Substitutions in a minibinder designed against a YopX protein domain-containing protein

The starting design was an 82-residue helical minibinder, modelled with its first two helices and their adjoining loops lying against a YopX protein domain-containing protein. All structures and binding changes described here came from a computational model of the interface, and none was measured.

Target sequence: MQAGKYYVGDLCYVLNDRWDEVCDLIIVDHKCLDGEFELKDGTRFAIYGTKWGDGVYRDQHGNGYPVDSGSIGCVLVEDITEGELDDGLGNIFDFKESFTTDSDDGIIQIGDVEIDTRGESDDEEDYDEYFDEEE

Starting design: QTERERRPEIRKVLFEMLSDEELRLYYRLKYNRNFAKDGLSAKEAKERFEQISERAIKGEISPEEAAEEIRAEVRAYMAANQ

Computed backbone of the complex, before any changes:
């Protein structure tokens, strides 16, 4: 992937206007493909399935990654349609140099960002803070 | 078996049972946030998918039963809109 400012997270939030094309590229032969892809307009993205599908996952810095499409990926912020970035629930990183993306047994690597999807769940962390906020 | 463990099982059975065309339509509808463009029937299909998925995640129906119900809803949508 080229250097630049990227959204990292579930791409269904920020590529929703082109989600049909994303699905055409990644859903092939009864499989959901992982890897790096290119849309017809030249937009490149990377996408990798999570270990447990939907949920909230964390990177090595404690940043959160809510997931609804069962996947986490990256795309240049400049390639996101105006208005859709605000719907993004992931995080923004500025990669100063070109970088690689990969996944191994649910550990998703996007440059120096590591998202271990083997351990996180949306049921535990958000629920415990719920009742302390009313007073 | 936890809800977390049921999610990938449901997804696995969906990919085994549905055609690529059916899977693509399911994912387009499931993550659609612009119903003004796709109409009321797309919104209704998404709501039914969510209800089916929730029952399966809670263990009220099997992954196979959920996939069968989702496939039926996808095929009904295709017949009505294509």
């Amino acid at each position: 992937m080229q250097a630049g400012k990227y959204y990292v997270g579930d791409l269904c939030y920020v590529l929703n206007d082109r989600w049909d094309e994303v699905c055409d590229l990644i859903i092939v032969d009864h499989k959901c493909l992982d890897g790096e892809f290119e849309l017809k307009d030249g937009t490149r993205f990377a996408i990798y399935g999570t270990k447990w599908g939907d949920g909230v996952y964390r990177d090595q810095h404690g940043n959160g990654y809510p997931v609804d499409s069962g996947s986490i990926g990256c795309v240049l912020v400049e390639d996101i349609t105006e208005g859709e970035l605000d719907d993004g629930l992931g995080n923004i990183f500025d990669f100063k140099e070109s970088f690689t993306t990969d996944s191994d047994d649910g550990i998703i690597q996007i440059g120096d960002v590591e998202i271990d999807t083997r351990g996180e769940s949306d049921d535990e962390e958000d629920y415990d803070e719920y009742f302390d906020e009313e007073e | 078996q936890t809800e977390r463990e049921r999610r990938p099982e449901i997804r696995k059975v969906l990919f085994e049972m549905l055609s690529d065309e059916e899977l693509r339509l399911y994912y387009r509808l499931k993550y659609n946030r612009n119903f003004a463009k796709d109409g009321l029937s797309a919104k209704e299909a998404k709501e039914r998918f969510e209800q089916i998925s929730e029952r399966a995640i809670k263990g009220e129906i099997s992954p196979e039963e959920a996939a069968e119900e989702i496939r039926a809803e996808v095929r009904a949508y295709m017949a009505a809109n294509q």

The binder's first helix ran past target Trp52 and Asp54 to the loop bearing His30. Its second helix crossed target Ile27 and faced the acidic Asp20 and Asp24, while the loop after it reached target Asn16 and Asp87. Each round altered the working design, the best found up to that point, and was compared with it.

Round 1 introduced N32D in the loop after the second helix, where binder Asn32 only grazed target Asn16. The predicted outcome was a complex of about unchanged stability, and the substitution was not kept. Asp32 made no lasting contact, so the added charge probably had little to act on.

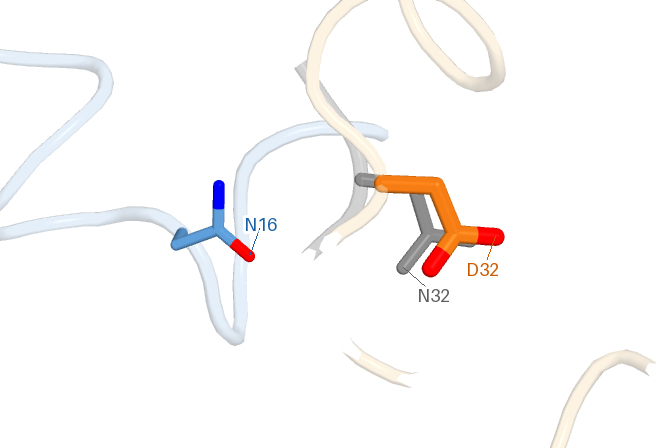
Close-up of N32D near target Asn16, with the old side chain in gray, the new one in orange and target residues in blue. The close-ups each come from a single predicted structure, whose polar contacts are dashed; the description keeps to bonds found in a majority of the models.

Round 2 tested L18Y in the loop between the first two helices, where the main chain of binder Leu18 hydrogen-bonded to target His30. Our model suggested that L18Y hindered recognition of the target, and leucine stayed. Tyr18 kept the bond, and binder Arg4 gained a salt bridge to target Glu120, so the contacts did not explain the decline.

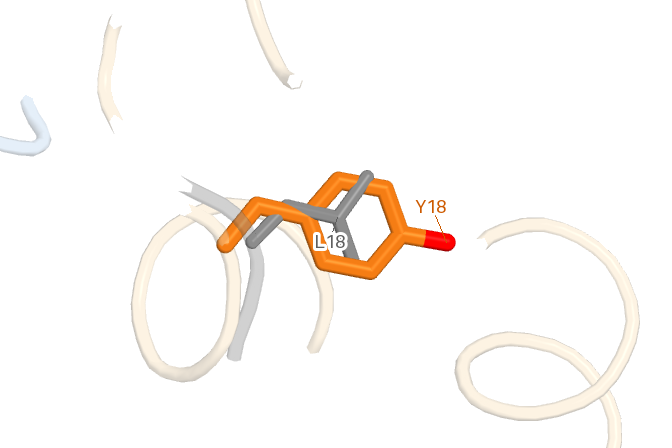
Close-up of L18Y, with no target residue near enough to be drawn.

Round 3 made R24I in the second helix. Binder Arg24 had lain against target Cys23, Asp24 and Ile27, forming a salt bridge with Asp24 and a hydrogen bond to the Ile27 backbone. Following R24I, the complex was predicted to be less stable, and the change was dropped. Ile24 touched only Ile27. A short hydrocarbon side chain presumably could not replace one that offered reach, charge and hydrogen bonding together.

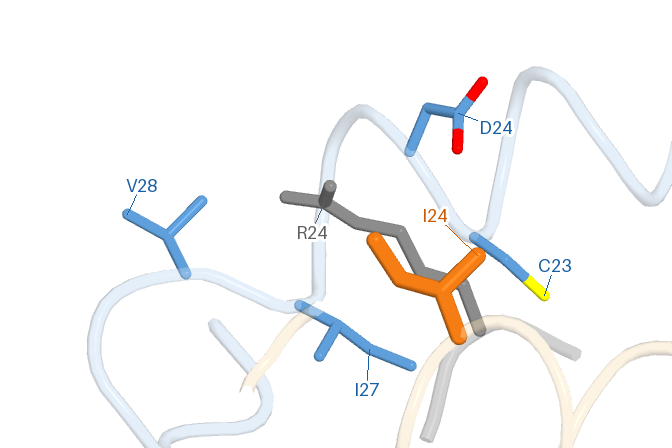
Close-up of R24I with target Cys23, Asp24, Ile27 and Val28.

Round 4 examined R4A in the first helix, where binder Arg4 rested on target Trp52 and hydrogen-bonded to the Gly119 backbone. The computed outcome was a destabilized complex, so arginine remained. Ala4 scarcely reached Trp52 and lost the bond, suggesting that a long side chain was useful for covering the indole ring.

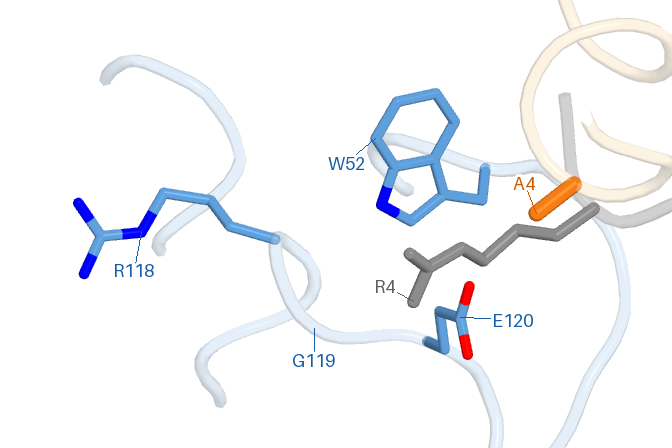
Close-up of R4A with target Trp52, Arg118, Gly119 and Glu120.

Round 5 placed D20V in the second helix. Binder Asp20 had sat against target Val28 and Asp29 and hydrogen-bonded to the backbone of Asp29 and His30. The model indicated that D20V impaired recognition, and it was set aside. Val20 touched Asp29 and His30 but formed no hydrogen bonds. The carboxylate probably suited this loop because it could accept bonds from backbone amides, even on an acidic target.

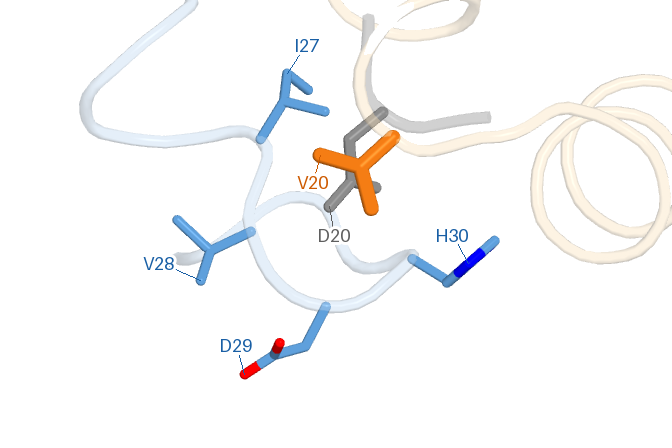
Close-up of D20V with target Ile27, Val28, Asp29 and His30.

Round 6 combined R28K and D38Y. Binder Arg28, in the second helix, had formed salt bridges with target Asp20 and Asp24, whereas Asp38, in the following loop, had no persistent contact. With both substitutions, the modelled complex was far more stable, and this became the working design. Lys28 kept the bridge to target Asp24 and lay against Asp20 and Cys23. Target Asp20 now hydrogen-bonded to binder Tyr38 and formed a salt bridge with binder Lys37. Replacing a nearby negative charge with a hydrogen-bond donor may have helped the loop engage this acidic patch, but the round could not apportion credit between the substitutions.

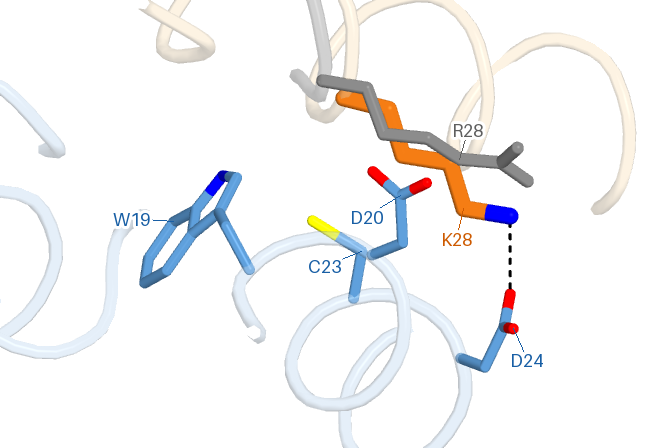
Close-up of R28K with target Trp19, Asp20, Cys23 and Asp24.

Round 7 tried P8I in the first helix, where binder Pro8 leaned on target Trp52. The predicted outcome left the complex essentially as stable as before, and proline was retained. Ile8 also met Trp52, so either nonpolar side chain seemed adequate against the ring.

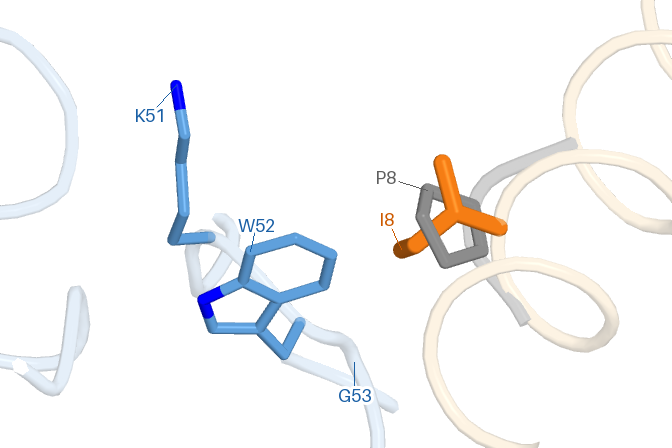
Close-up of P8I with target Lys51, Trp52 and Gly53.

Round 8 paired R4P with P8G, replacing binder residues that both contacted target Trp52. Our model suggested that the pair hindered recognition, and neither was kept. Pro4 touched target Trp52 and Glu120, while Gly8 made a main-chain hydrogen bond to the Trp52 backbone. Reduced side-chain coverage of the ring or a more flexible helix could have been responsible, though the individual effects were unresolved.

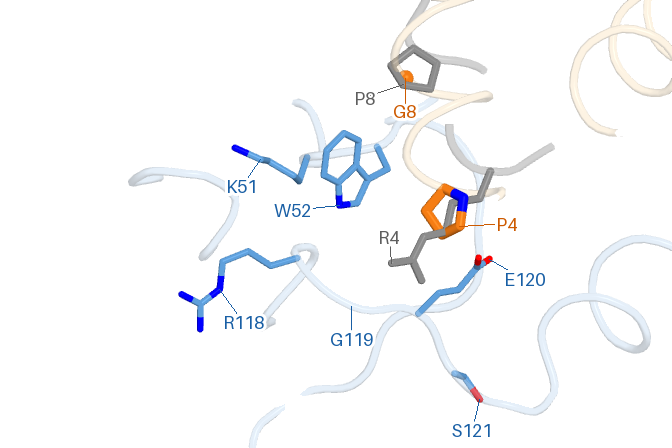
Close-up of R4P and P8G with target residues including Lys51, Trp52, Gly119 and Glu120.

Round 9 introduced V74A in the fourth helix, where binder Val74 had no sustained contact with the target. Following V74A, the complex was predicted to be more stable, and the substitution joined the working design. Ala74 likewise made no contact, and the only new feature, binder Asp20 lying near the like-charged target Asp29, did not account for the gain. Alanine favors helices more than valine does, so an effect through the binder's own fold was plausible.

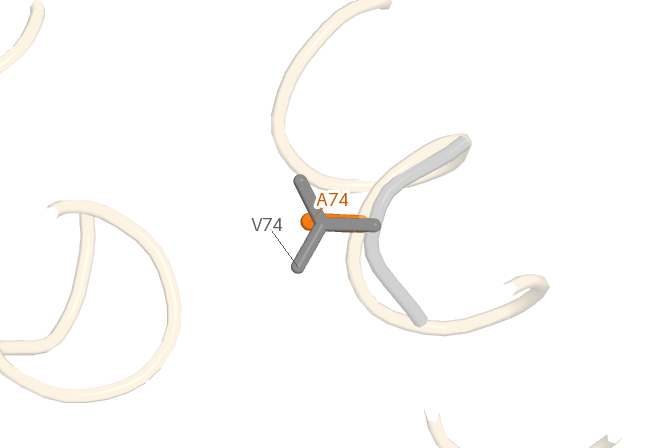
Close-up of V74A, with no target residue within drawing range.

Round 10 made E65Q, also in the fourth helix, where binder Glu65 had no regular target partner. The computed outcome was about the same stability, and glutamate stayed. Gln65 also remained clear of the target, so charge at this position appeared to matter little.

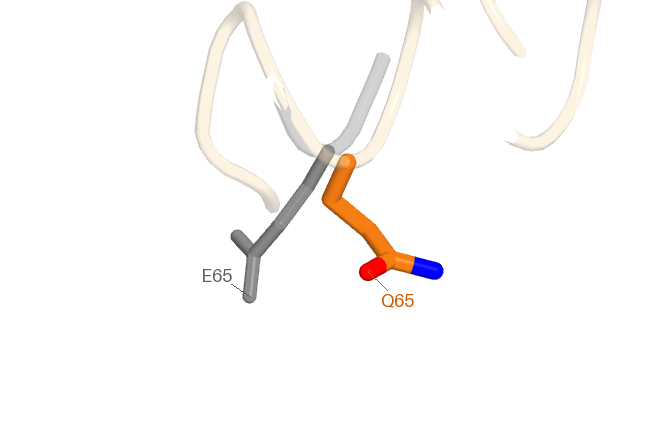
Close-up of E65Q, with no target residue close enough to appear.

Round 11 tested E73T in the same helix, where binder Glu73 made no lasting target contact. The model suggested that E73T enhanced recognition, and it was carried forward. Thr73 did not engage the target, but binder Tyr31 regained contact with target Cys12, binder Asn32 hydrogen-bonded to target Asp20, and binder Arg33 added a salt bridge to target Glu84. The benefit was presumably indirect, perhaps a small shift in how the loop was presented.

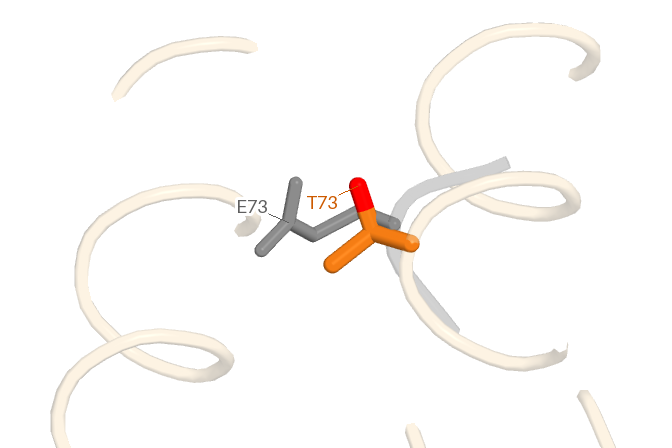
Close-up of E73T, with no target residue near enough to be shown.

Round 12 combined P8R and F15Y in the first helix. Binder Pro8 had contacted target Trp52, while Phe15 lay across target His30, Lys31 and Cys32 and bonded to His30 through its main chain. After these substitutions, the modelled complex was much less stable, and both were discarded. Tyr15 preserved the phenylalanine's contacts, and Arg8 still touched Trp52 but came close to target Lys51. The new polar interactions of binder Asn32 and Arg33 also disappeared. Repulsion from Lys51 may have contributed, although a cost from the added hydroxyl could not be excluded.

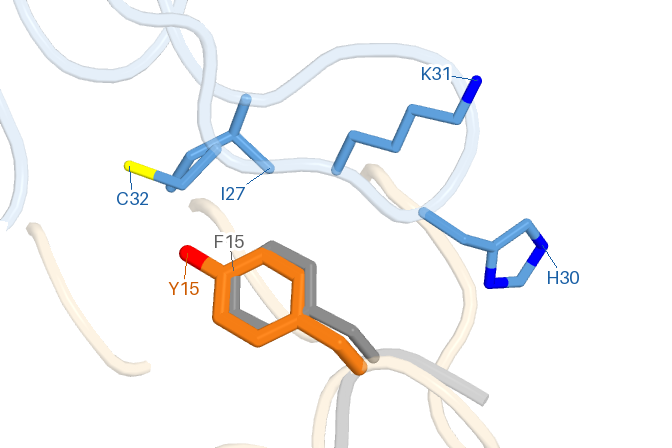
Close-up of F15Y with target Ile27, His30, Lys31 and Cys32.

Round 13 applied P8L and F15I to the same binder positions, which faced target Trp52 and the His30 loop, respectively. The predicted outcome was a strongly destabilized complex, and the working design stood. Leu8 still met Trp52, but Ile15 lost target Lys31, and binder Asn32 and Arg33 again lost their bonds to target Asp20 and Glu84. Because the similar P8I had been tolerated, a poorer fit at position 15 was the likelier cause, though it was not isolated.

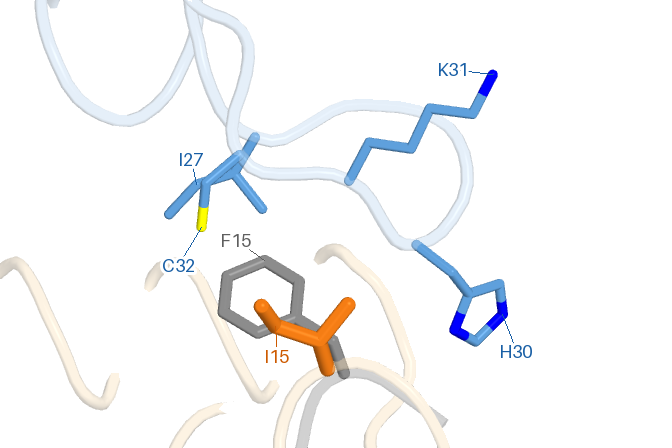
Close-up of F15I with target Ile27, His30, Lys31 and Cys32.

Round 14 paired R7Q with R33A. Binder Arg7, in the first helix, had formed a salt bridge with target Asp54. Arg33 had bridged to target Glu84 and Asp87 and hydrogen-bonded to Asn16 and the Tyr13 backbone. Our model suggested that the pair weakened recognition, and both arginines were retained. Gln7 touched target Gly53 and Asp54 and bonded to the Asp54 backbone, while Ala33 merely brushed Asn16. Lost charge pairing at either site or both was the probable reason.

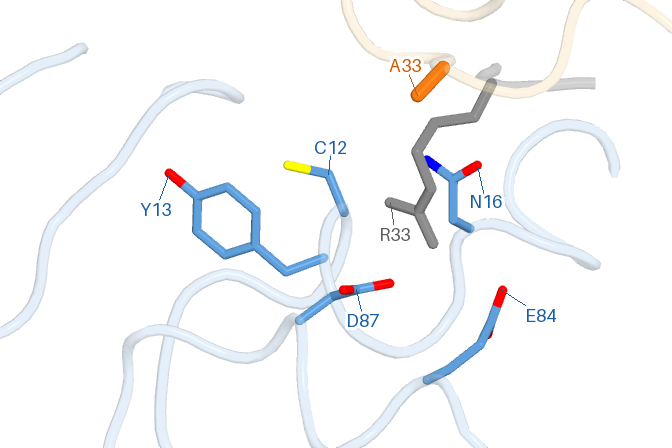
Close-up of R33A with target Cys12, Tyr13, Asn16, Glu84 and Asp87.

Round 15 combined F15M, facing the target's His30 loop, with Y31R at the end of the second helix. Binder Tyr31 had nestled among target Cys12, Trp19, Asp68 and Ser69, hydrogen-bonding to the Asp68 backbone. Following these substitutions, the complex was predicted to be less stable, and neither was adopted. Met15 lost target Cys32. Arg31 kept the hydrogen bond and gained a salt bridge to target Asp54, but gave up Cys12, Trp19 and Ser69. The new charge pair apparently could not offset the loss of aromatic packing at one or both positions.

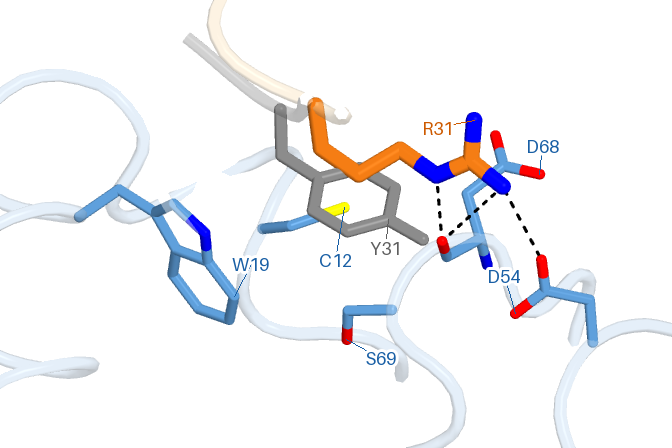
Close-up of Y31R with target Cys12, Trp19, Asp54, Asp68 and Ser69.

Round 16 introduced R4Q and R7L, where binder Arg4 had rested on target Trp52 and Arg7 had paired with target Asp54. The computed outcome was a large loss of stability, and the pair was rejected. Gln4 still contacted Trp52, whereas Leu7 made only glancing contact with Trp52 and Asp54. The missing salt bridge was a likely contributor, but both substitutions removed positive charge facing an acidic target.

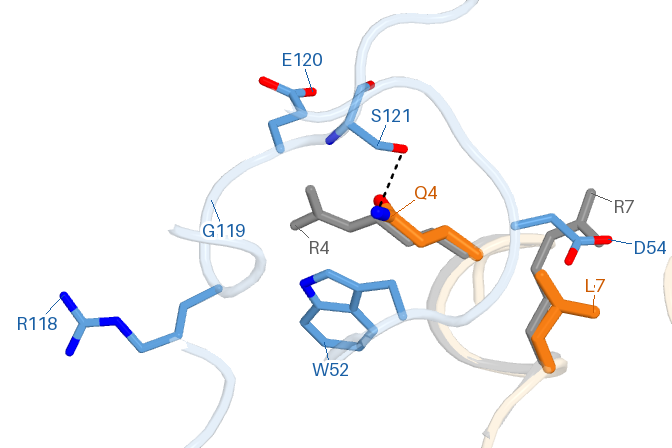
Close-up of R4Q and R7L with target residues including Trp52, Asp54, Gly119 and Glu120.

Round 17 made K28R, restoring the starting residue where binder Lys28 touched target Asp20 and Cys23 and bridged to Asp24. The model suggested that K28R greatly hindered recognition, so lysine stayed. Arg28 made the same direct contacts and binder Arg24 gained a bridge to target Asp24, but the bonds from binder Asn32 to target Asp20 and binder Arg33 to target Glu84 were lost. The bulkier guanidinium may have unsettled the neighboring loop. This reversion showed that lysine itself mattered to the prediction in this background, while the separate contribution of Tyr38 remained unknown.

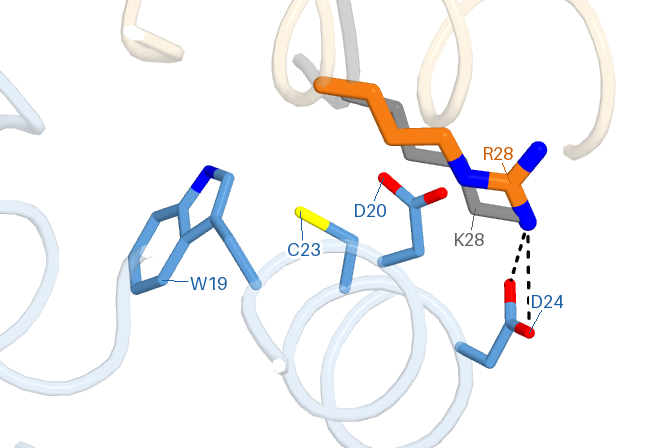
Close-up of K28R with target Trp19, Asp20, Cys23 and Asp24.

The best design overall came from round 11 and carried R28K, D38Y, E73T and V74A. It was predicted to bind far better than the starting design, with a confidently modelled interface.

Final design: QTERERRPEIRKVLFEMLSDEELRLYYKLKYNRNFAKYGLSAKEAKERFEQISERAIKGEISPEEAAEEIRATARAYMAANQ

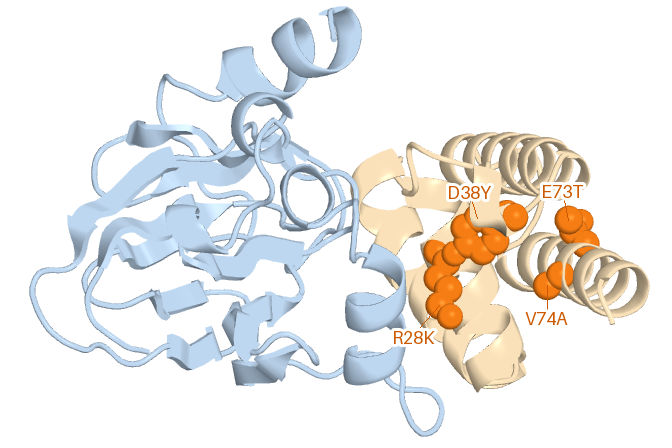
The whole final complex, with the target in pale blue, the binder in pale orange and side chains that differ from the start as orange spheres.

Overall, the predictions favored a binder that met this target's acidic patches with well-placed cations and hydrogen-bond donors. Around target Asp20 and Asp24, they favored binder Arg24 and specifically lysine at position 28, accompanied by Asn32, Lys37 and Tyr38. Binder Asp20 suited the backbone of the target's His30 loop. Near target Trp52, arginine was preferred at binder position 4, and either proline or isoleucine served at position 8. On evidence from paired substitutions only, the predictions also favored binder Arg7 against target Asp54, Arg33 against Glu84 and Asp87, Phe15 on the His30 loop, and Tyr31 beside Cys12 and Trp19. Away from the interface, they preferred Thr73 and Ala74 and retained Leu18 over tyrosine. They argued against replacing charged contacts with nonpolar side chains, giving up the aromatic residues, and possibly placing a positive charge beside target Lys51.